The target was thioredoxin from Roseburia porci.

Target sequence: MVELTKKIFEEQVLMSKIPVMILFYRKEDAECTKLLESAERIADKMQDKAKICKVDVDQEIALALNYQVMDLPLVVFMNYGIFQERIQGNTEEEILLEKLQKLCDCQGTQQIHF

Starting minibinder sequence: SREEKRRLWERVVDLFKRLYHAPSGEFRREVKRIAEKYGIPEEELLTAAVKQAEVVIKRSELRDPREVLEKLAGNKNAARPFRELYRAALRFMN

Modelled complex:
């Protein structure tokens, strides 16, 4: 699972050709800790099909503000650098996997010749 | 409707093809400049751009390719190569 900073956000998220799930979290928060454990399992299951990332909101204040992070935890789904969906609060691992798999299934892989 | 969004996306793809192959070469030169600046193959840059357009079209009620490009160019959270590309497309589409 990738720890995001402002310096790598463009390369890791905005330039990603596969779906990205971002977990905004705070250390020492019990709800965040549970979701981080689920996110690690999701990362193992998805391998190269999706990129699973996390943002420490106390270290990455600008990123948290840019995505209007208020209450934690927050999950954000991105596809080709475009915002897809946000889920507020602790959410079951199976629900997150299902949403990620839908993004992977809907992703066109055909080359467009210009 | 889904069909209308599909047709709009196809119009955006066709727009990029027209601009890239236009006799003036203005857009094509900008694509090459952006590709070199950011180290991205031209085909990859253009493919990702139309995929971003598809995502935006699915999530919004947009009517024509200009509106799509304006929304994409106005996304301050978009990666810099794509912002430059959409601005170039807007500049040369008329």
């Amino acid at each position: 699972m990738v720890e995001l900073t402002k310096k790598i956000f463009e390369e890791q998220v905005l330039m990603s050709k596969i779906p990205v799930m971002i977990l905004f979290y705070r250390k020492e928060d019990a709800e965040c800790t549970k979701l981080l454990e689920s996110a690690e399992r999701i990362a193992d299951k998805m391998q190269d099909k999706a990129k699973i990332c996390k943002v420490d909101v106390d270290q990455e204040i600008a990123l948290a503000l840019n995505y209007q992070v208020m209450d934690l935890p927050l999950v954000v789904f991105m596809n080709y650098g475009i915002f897809q969906e946000r889920i507020q609060g602790n959410t079951e691992e199976e629900i997150l996997l299902e949403k990620l798999q839908k993004l992977c299934d809907c992703q066109g892989t055909q080359q467009i010749h210009f | 409707s889904r069909e209308e969004k599909r047709r709009l996306w196809e119009r955006v793809v066709d727009l990029f093809k027209r601009l890239y192959h236009a006799p003036s070469g203005e857009f094509r030169r900008e694509v090459k400049r952006i590709a070199e600046k950011y180290g991205i193959p031209e085909e990859e840059l253009l493919t990702a751009a139309v995929k971003q357009a598809e995502v935006v079209i699915k999530r919004s009620e947009l009517r024509d390719p200009r509106e799509v490009l304006e929304k994409l160019a106005g996304n301050k959270n978009a990666a810099r190569p794509f912002r430059e590309l959409y601005r170039a497309a807007l500049r040369f589409m008329n």

All structures, and all judgments of whether a substitution strengthened, weakened or preserved binding, were computed rather than measured.

In round 1, the predicted effect of R59Q was to improve binding relative to the starting design. Arg59, in helix 3 of the binder, had lain against target Phe83 and Gln84 and hydrogen-bonded to the backbone of both. Gln59 kept only the bond to Phe83, so the contacts did not explain the gain, although a shorter, neutral side chain may have been less costly to immobilize beside this strand. The variant became the reference, the design on which the next round was built.

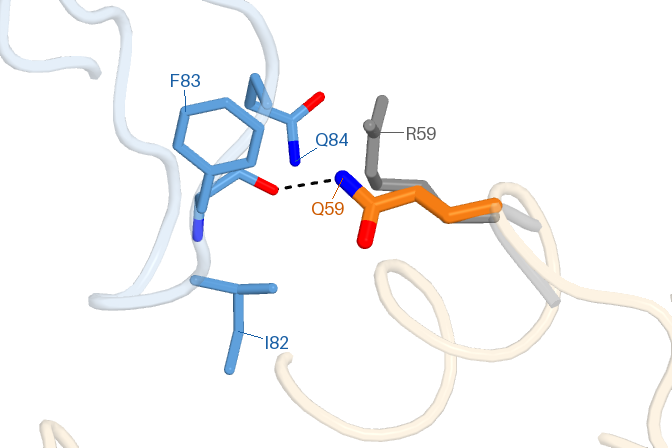
R59Q near target Ile82, Phe83 and Gln84, with the old side chain in gray, the new one in orange and target residues in blue. Here and below, any dashes link polar atoms that lie close in one sampled model; a bond that most other predictions lack is treated as absent in the text.

In round 2, the V55I+F82Y variant was predicted to bind much better than the reference. In helix 3, Val55 had touched target Ile82, and the larger Ile55 reached Asn79 as well, plausibly covering more of the strand surface. In helix 5, binder Tyr82 rested on target Met15 just as phenylalanine had. This round could not divide the credit between the substitutions, and both were carried forward.

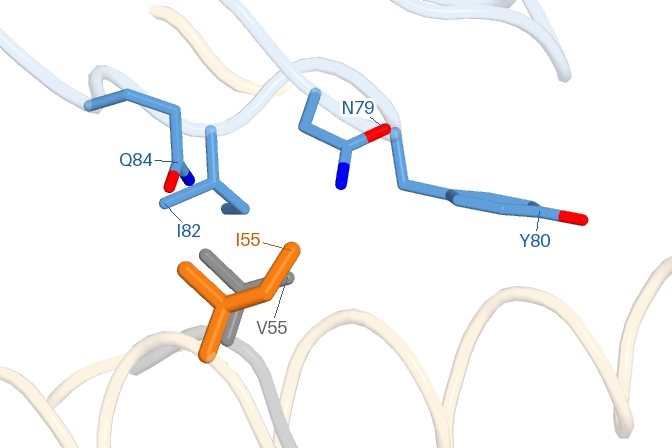
V55I with target Asn79, Tyr80, Ile82 and Gln84.

In round 3, I55H+A78L appeared to hurt predicted binding. Binder His55 met the same target residues as isoleucine, Asn79 and Ile82, but its polar ring may have been a poorer partner for the hydrocarbon side chain of Ile82. In the binder loop before helix 5, Ala78 had grazed target Leu14, and Leu78 added only glancing contact with Gly81 and Ile82. Either substitution could have been responsible, and neither was kept.

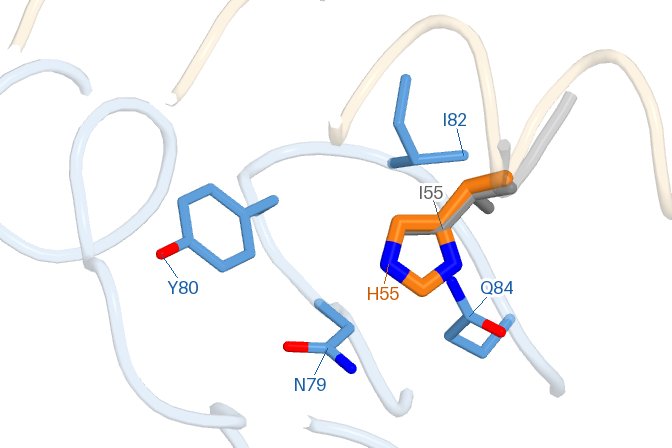
I55H beside target Asn79, Tyr80, Ile82 and Gln84.

After W9F+A48V in round 4, the binder was expected to hold the target more tightly than the reference did. Trp9 in helix 1 had leaned on target Ile112, whereas Phe9 had no lasting partner. In helix 3, Ala48 had touched target Tyr80, and Val48 lay against target Lys17 instead, whose long aliphatic stem can suit a small hydrophobic neighbor. Binder Ile55 meanwhile gained Tyr80, and Val56 largely withdrew from target Ile82. The benefit may have come from this resettling of helix 3, but it could not be assigned to one substitution. The pair entered the reference.

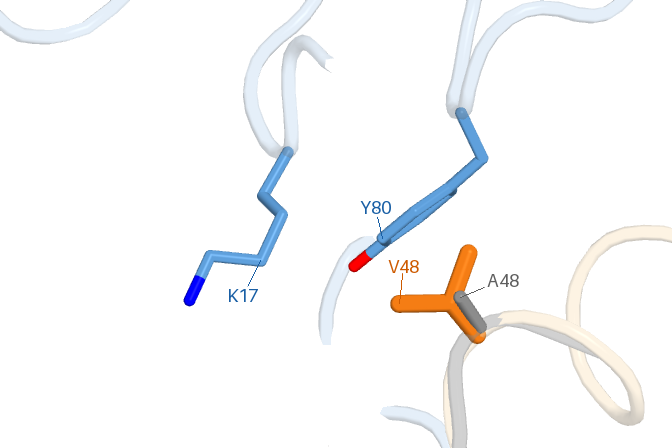
A48V with target Lys17 and Tyr80.

Following E4R+N75A in round 5, the target was predicted to be bound about as well as by the reference. Position 4 in binder helix 1 had no sustained target contact with either charge. Binder Asn75, in a loop, had only brushed target Ile82, and alanine gave up that marginal contact. Both positions seemed peripheral to the interface, and the reference was retained.

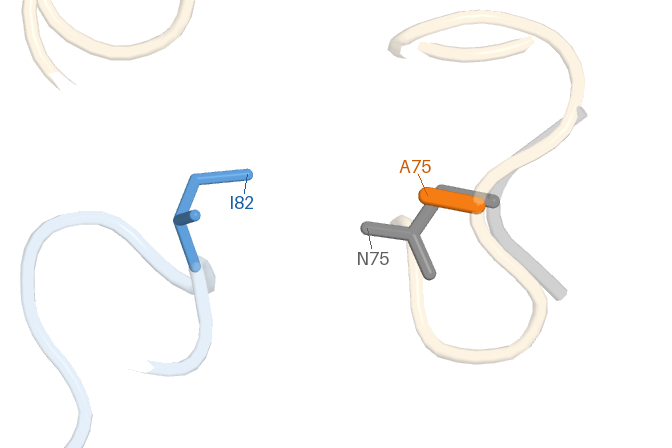
N75A and nearby target Ile82.

In round 6, the binder bearing I55F+N75L underperformed the reference in the prediction. Binder Phe55 preserved the contacts of isoleucine with target Asn79, Tyr80 and Ile82 and extended to Gln84, while Leu75 skimmed Ile82 as asparagine had. Binder Val50 also moved from target Phe114 to Ile112. The wider reach of the ring thus brought no net benefit in this pair. It may have been too bulky for the site, although a cost from Leu75 could not be excluded. Both substitutions were discarded.

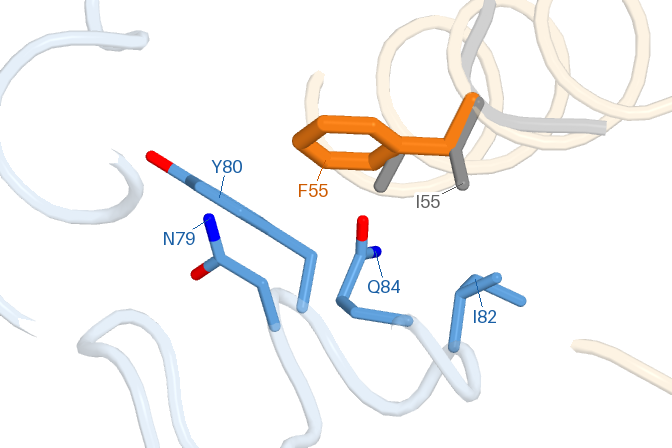
I55F among target Asn79, Tyr80, Ile82 and Gln84.

In round 7, the computed effect of K17A+Q59N was to reduce binding. The binder's own Lys17, in helix 1, had lain against target Phe114, and alanine maintained that contact with a smaller side chain. Binder Asn59, one methylene shorter than glutamine, lost the hydrogen bond to the backbone of target Phe83 and made only faint contact with Phe83 and Gln84. Insufficient reach at position 59 was a plausible cause, though the substitutions were not tested apart. The reference was unchanged.

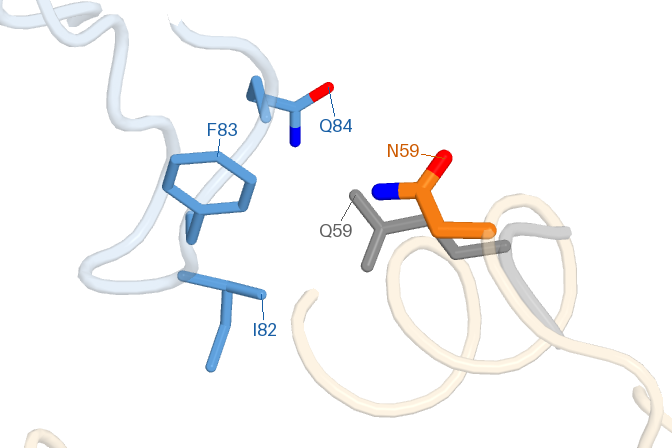
Q59N near target Ile82, Phe83 and Gln84.

In round 8, the K51D+A78L variant was predicted to bind far worse than the reference. Lys51 in binder helix 3 had stretched along target Tyr80 and hydrogen-bonded to Thr109. Asp51 still touched Tyr80 but lacked the bond, as might be expected of a short, acidic side chain replacing a long hydrogen-bond donor. Binder Leu78 now settled against target Ile82, as did Val56, without making up the deficit. Since A78L had also been part of the setback in round 3, it may have shared the blame. Neither substitution was adopted.

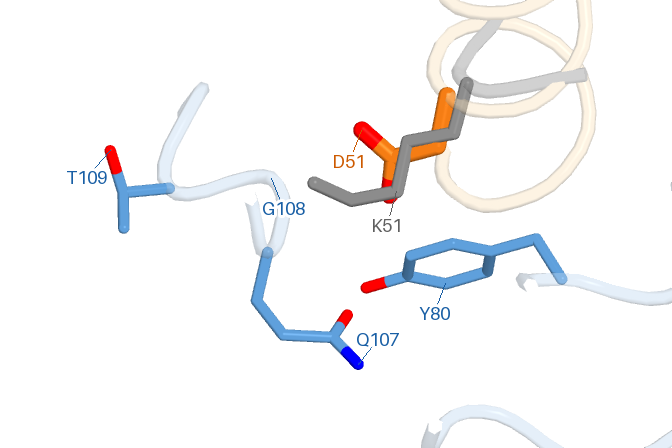
K51D with target Tyr80, Gln107, Gly108 and Thr109.

In round 9, Y82F seemed to weaken modelled binding. This reversal of a round 2 substitution removed only a hydroxyl group from binder helix 5, and the ring remained on target Met15. Nearby, binder Arg80 lost its close packing against target Glu10. The hydroxyl may have helped to position this part of the binder, although it showed no hydrogen bond to the target. Because the change was made alone, it supported a contribution from binder Tyr82 itself, which was retained.

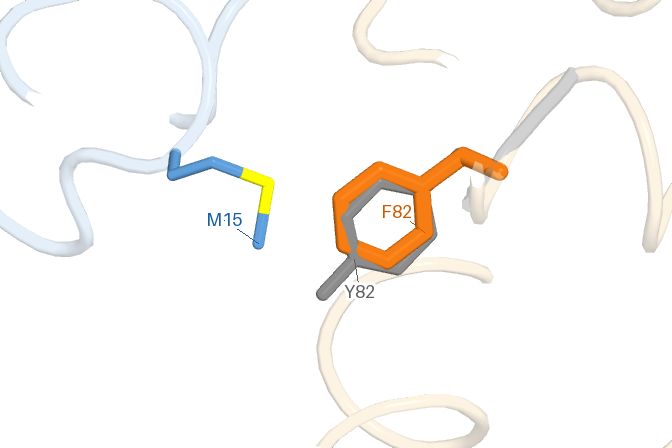
Y82F next to target Met15.

After E44Y+I55V in round 10, the binder was expected to hold the target far more loosely than the reference did. In helix 3, Glu44 had formed a salt bridge with target Lys17, and Ile55 had spanned target Asn79, Tyr80 and Ile82. The variant could not be placed reliably on the target, so its contacts were unknown. Tyrosine lacked the charge for the salt bridge and valine offered less hydrophobic surface, either of which might have mattered. The pair was rejected.

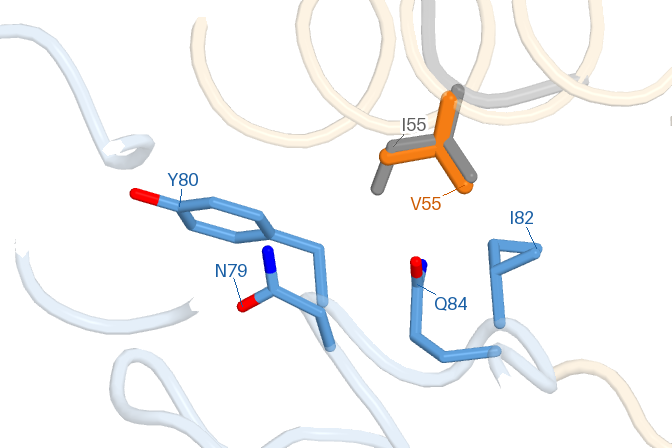
I55V with target Asn79, Tyr80, Ile82 and Gln84.

Following K71Y in round 11, predicted binding was about equal to that of the reference. Neither lysine nor tyrosine at this position in binder helix 4 engaged the target persistently, so the aromatic ring apparently had nothing to cover. Binder Val50 picked up a contact with target Ile112, to no evident advantage. The substitution was not carried forward.

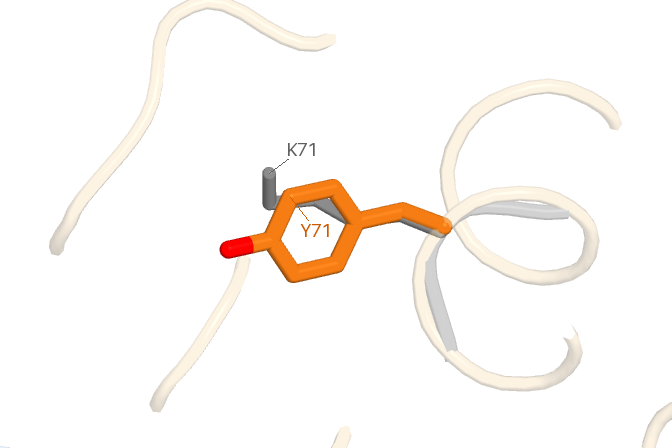
K71Y, with no target residue close enough to be drawn.

In round 12, the binder bearing E44K+L46R fell far below the reference in predicted binding. In helix 3, Lys44 hydrogen-bonded to the backbone of target Met15 and still touched target Lys17, but like charges now stood in place of the salt bridge. Binder Arg46 kept the contact of leucine with target Phe114 and added a hydrogen bond to its backbone. Elsewhere in the binder, Phe9 reached target Ile112, and Tyr20 and Phe27 reached Phe114, while His21 lost its bond to Phe114 and Arg80 its packing against Glu10. Repulsion at position 44, or a charge introduced into the hydrophobic surroundings of Phe114, may have outweighed the new contacts. Neither substitution was kept.

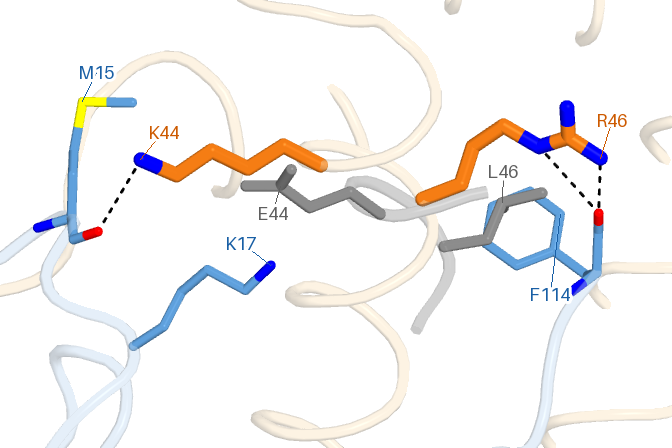
E44K+L46R with target Met15, Lys17 and Phe114.

In round 13, the predicted effect of E44Q was to lower binding. Binder Gln44 was nearly the same size as glutamate and still lay against target Lys17, but the neutral amide could not form the salt bridge. With no other contact changed, this was the most direct evidence that the negative charge mattered. Glu44 remained in the reference.

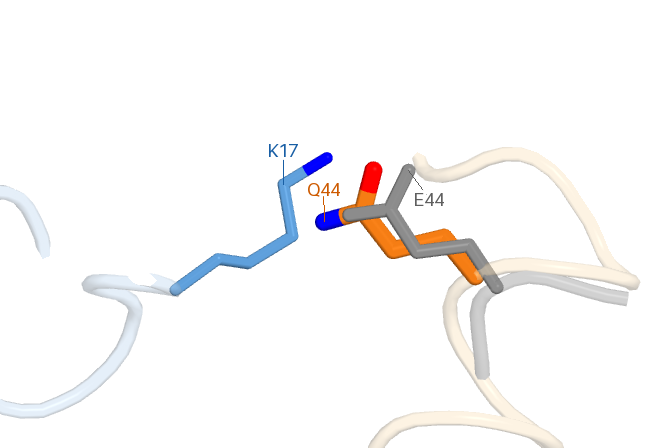
E44Q beside target Lys17.

In round 14, the A78G+A79L variant was computed to bind much worse than the reference. In the binder loop, Gly78 gave up the slight contact of alanine with target Leu14, and Leu79 met Glu10, Leu14 and Met15, as Ala79 had. Binder Ile40 separated from target Met15, Val48 separated from target Lys17, and the backbone of Arg80 lost its hydrogen bond to Glu10, while Val56 regained target Ile82. These shifts suggested that leucine had wedged the partners apart at a site sized for alanine, although glycine may also have loosened the loop. The variant was set aside.

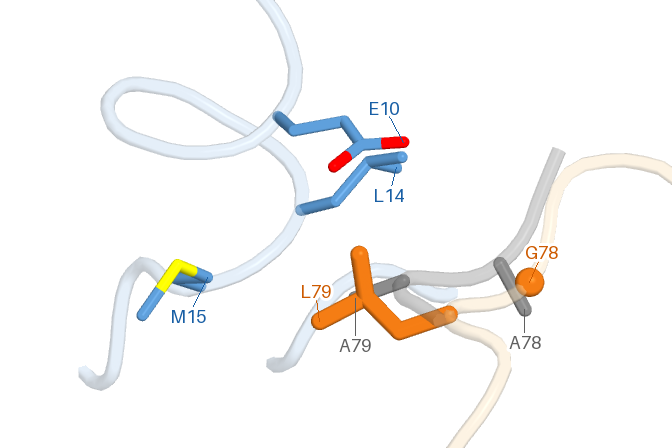
A78G+A79L with target Glu10, Leu14 and Met15.

In round 15, H21N+F92N seemed to make little difference to predicted binding. His21 in binder helix 1 had hydrogen-bonded to the backbone of target Phe114, which Asn21 merely grazed. Position 92 in helix 5 stayed clear of the interface with either residue. Binder Tyr20 came to rest on Phe114, and Val50 switched from Phe114 to Ile112. The hydrogen bond was apparently dispensable, or was offset by this rearrangement. The reference stood.

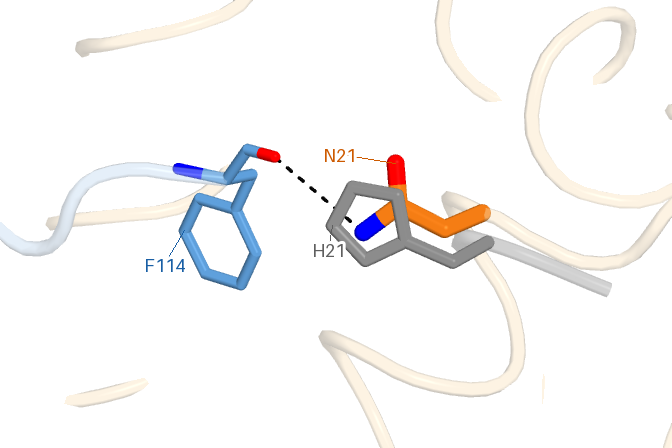
H21N near target Phe114.

After E44L+V56A in round 16, the binder was predicted to hold the target much more loosely than the reference did. No trustworthy arrangement of the complex emerged, so new contacts could not be described. Leucine removed the charge that had paired binder Glu44 with target Lys17, while alanine replaced a helix 3 valine that had been only marginally in touch with target Ile82. Loss of the salt bridge fitted the other results at position 44, but the milder effect of E44Q suggested an additional cost from leucine or from V56A. Both were discarded.

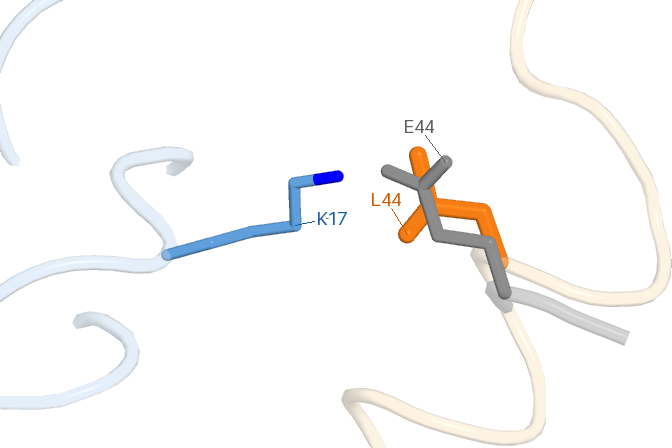
E44L with target Lys17.

Following R6E in round 17, the target was expected to be bound about as well as by the reference. Position 6 in binder helix 1 had no stable target partner before or after the charge reversal. The hydrogen bond from binder His21 to target Phe114 disappeared without an evident penalty, consistent with round 15. The substitution was not adopted.

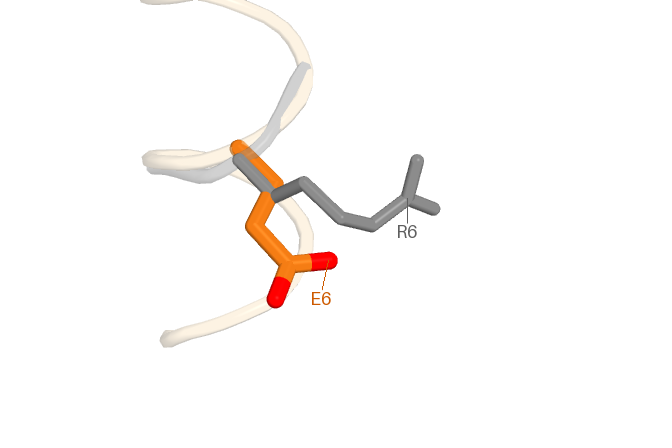
R6E, with no target residue near enough to be shown.

The best design overall was the reference established in round 4, carrying W9F+A48V+V55I+R59Q+F82Y. It was predicted to bind far better than the starting design, through a confidently modelled interface.

Final sequence: SREEKRRLFERVVDLFKRLYHAPSGEFRREVKRIAEKYGIPEEELLTVAVKQAEIVIKQSELRDPREVLEKLAGNKNAARPYRELYRAALRFMN

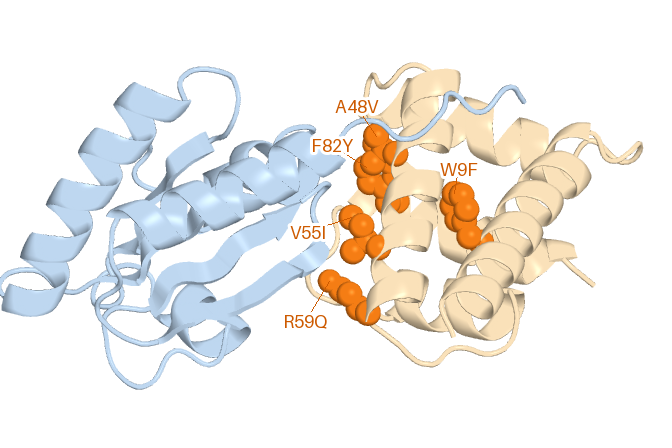
The whole final complex, with the target in pale blue, the binder in pale orange and side chains that differ from the start as orange spheres.

Taken together, the predictions favored a binder whose helix 3 offered an acidic side chain to target Lys17. Glutamate at position 44 filled this role, and every variant that replaced it fared worse. The favored helix continued with Val48 beside that lysine, a long donor at Lys51 reaching target Tyr80 and Thr109, and a branched hydrophobic Ile55 over target Asn79, Tyr80 and Ile82. Neutral amides at Gln52 and Gln59 bonded to the backbone of target Tyr80 and Phe83, respectively. Of these helix positions, only 44 and 59 were varied alone, and 52 was never varied.

Around target Glu10, Leu14 and Met15, the predictions favored a small residue at binder position 79 and tyrosine over phenylalanine at 82, alongside the unaltered Arg80 salt bridge and the Pro81 contact with Met15. The target's terminal Phe114 was held by the nonpolar surfaces of binder Phe16, Lys17, Leu46 and Val50, whereas its hydrogen bond to His21 appeared optional.

The changes to avoid, by the same predictions, were removing or reversing the charge at binder position 44 and dropping the hydroxyl at 82. On the weaker evidence of paired substitutions, they also included shortening residues 51 or 59, placing histidine or phenylalanine at 55, introducing arginine at 46, and crowding the loop with leucine at 78 or 79. Substitutions at positions away from the target, such as 4, 6, 71 and 92, brought no predicted gain.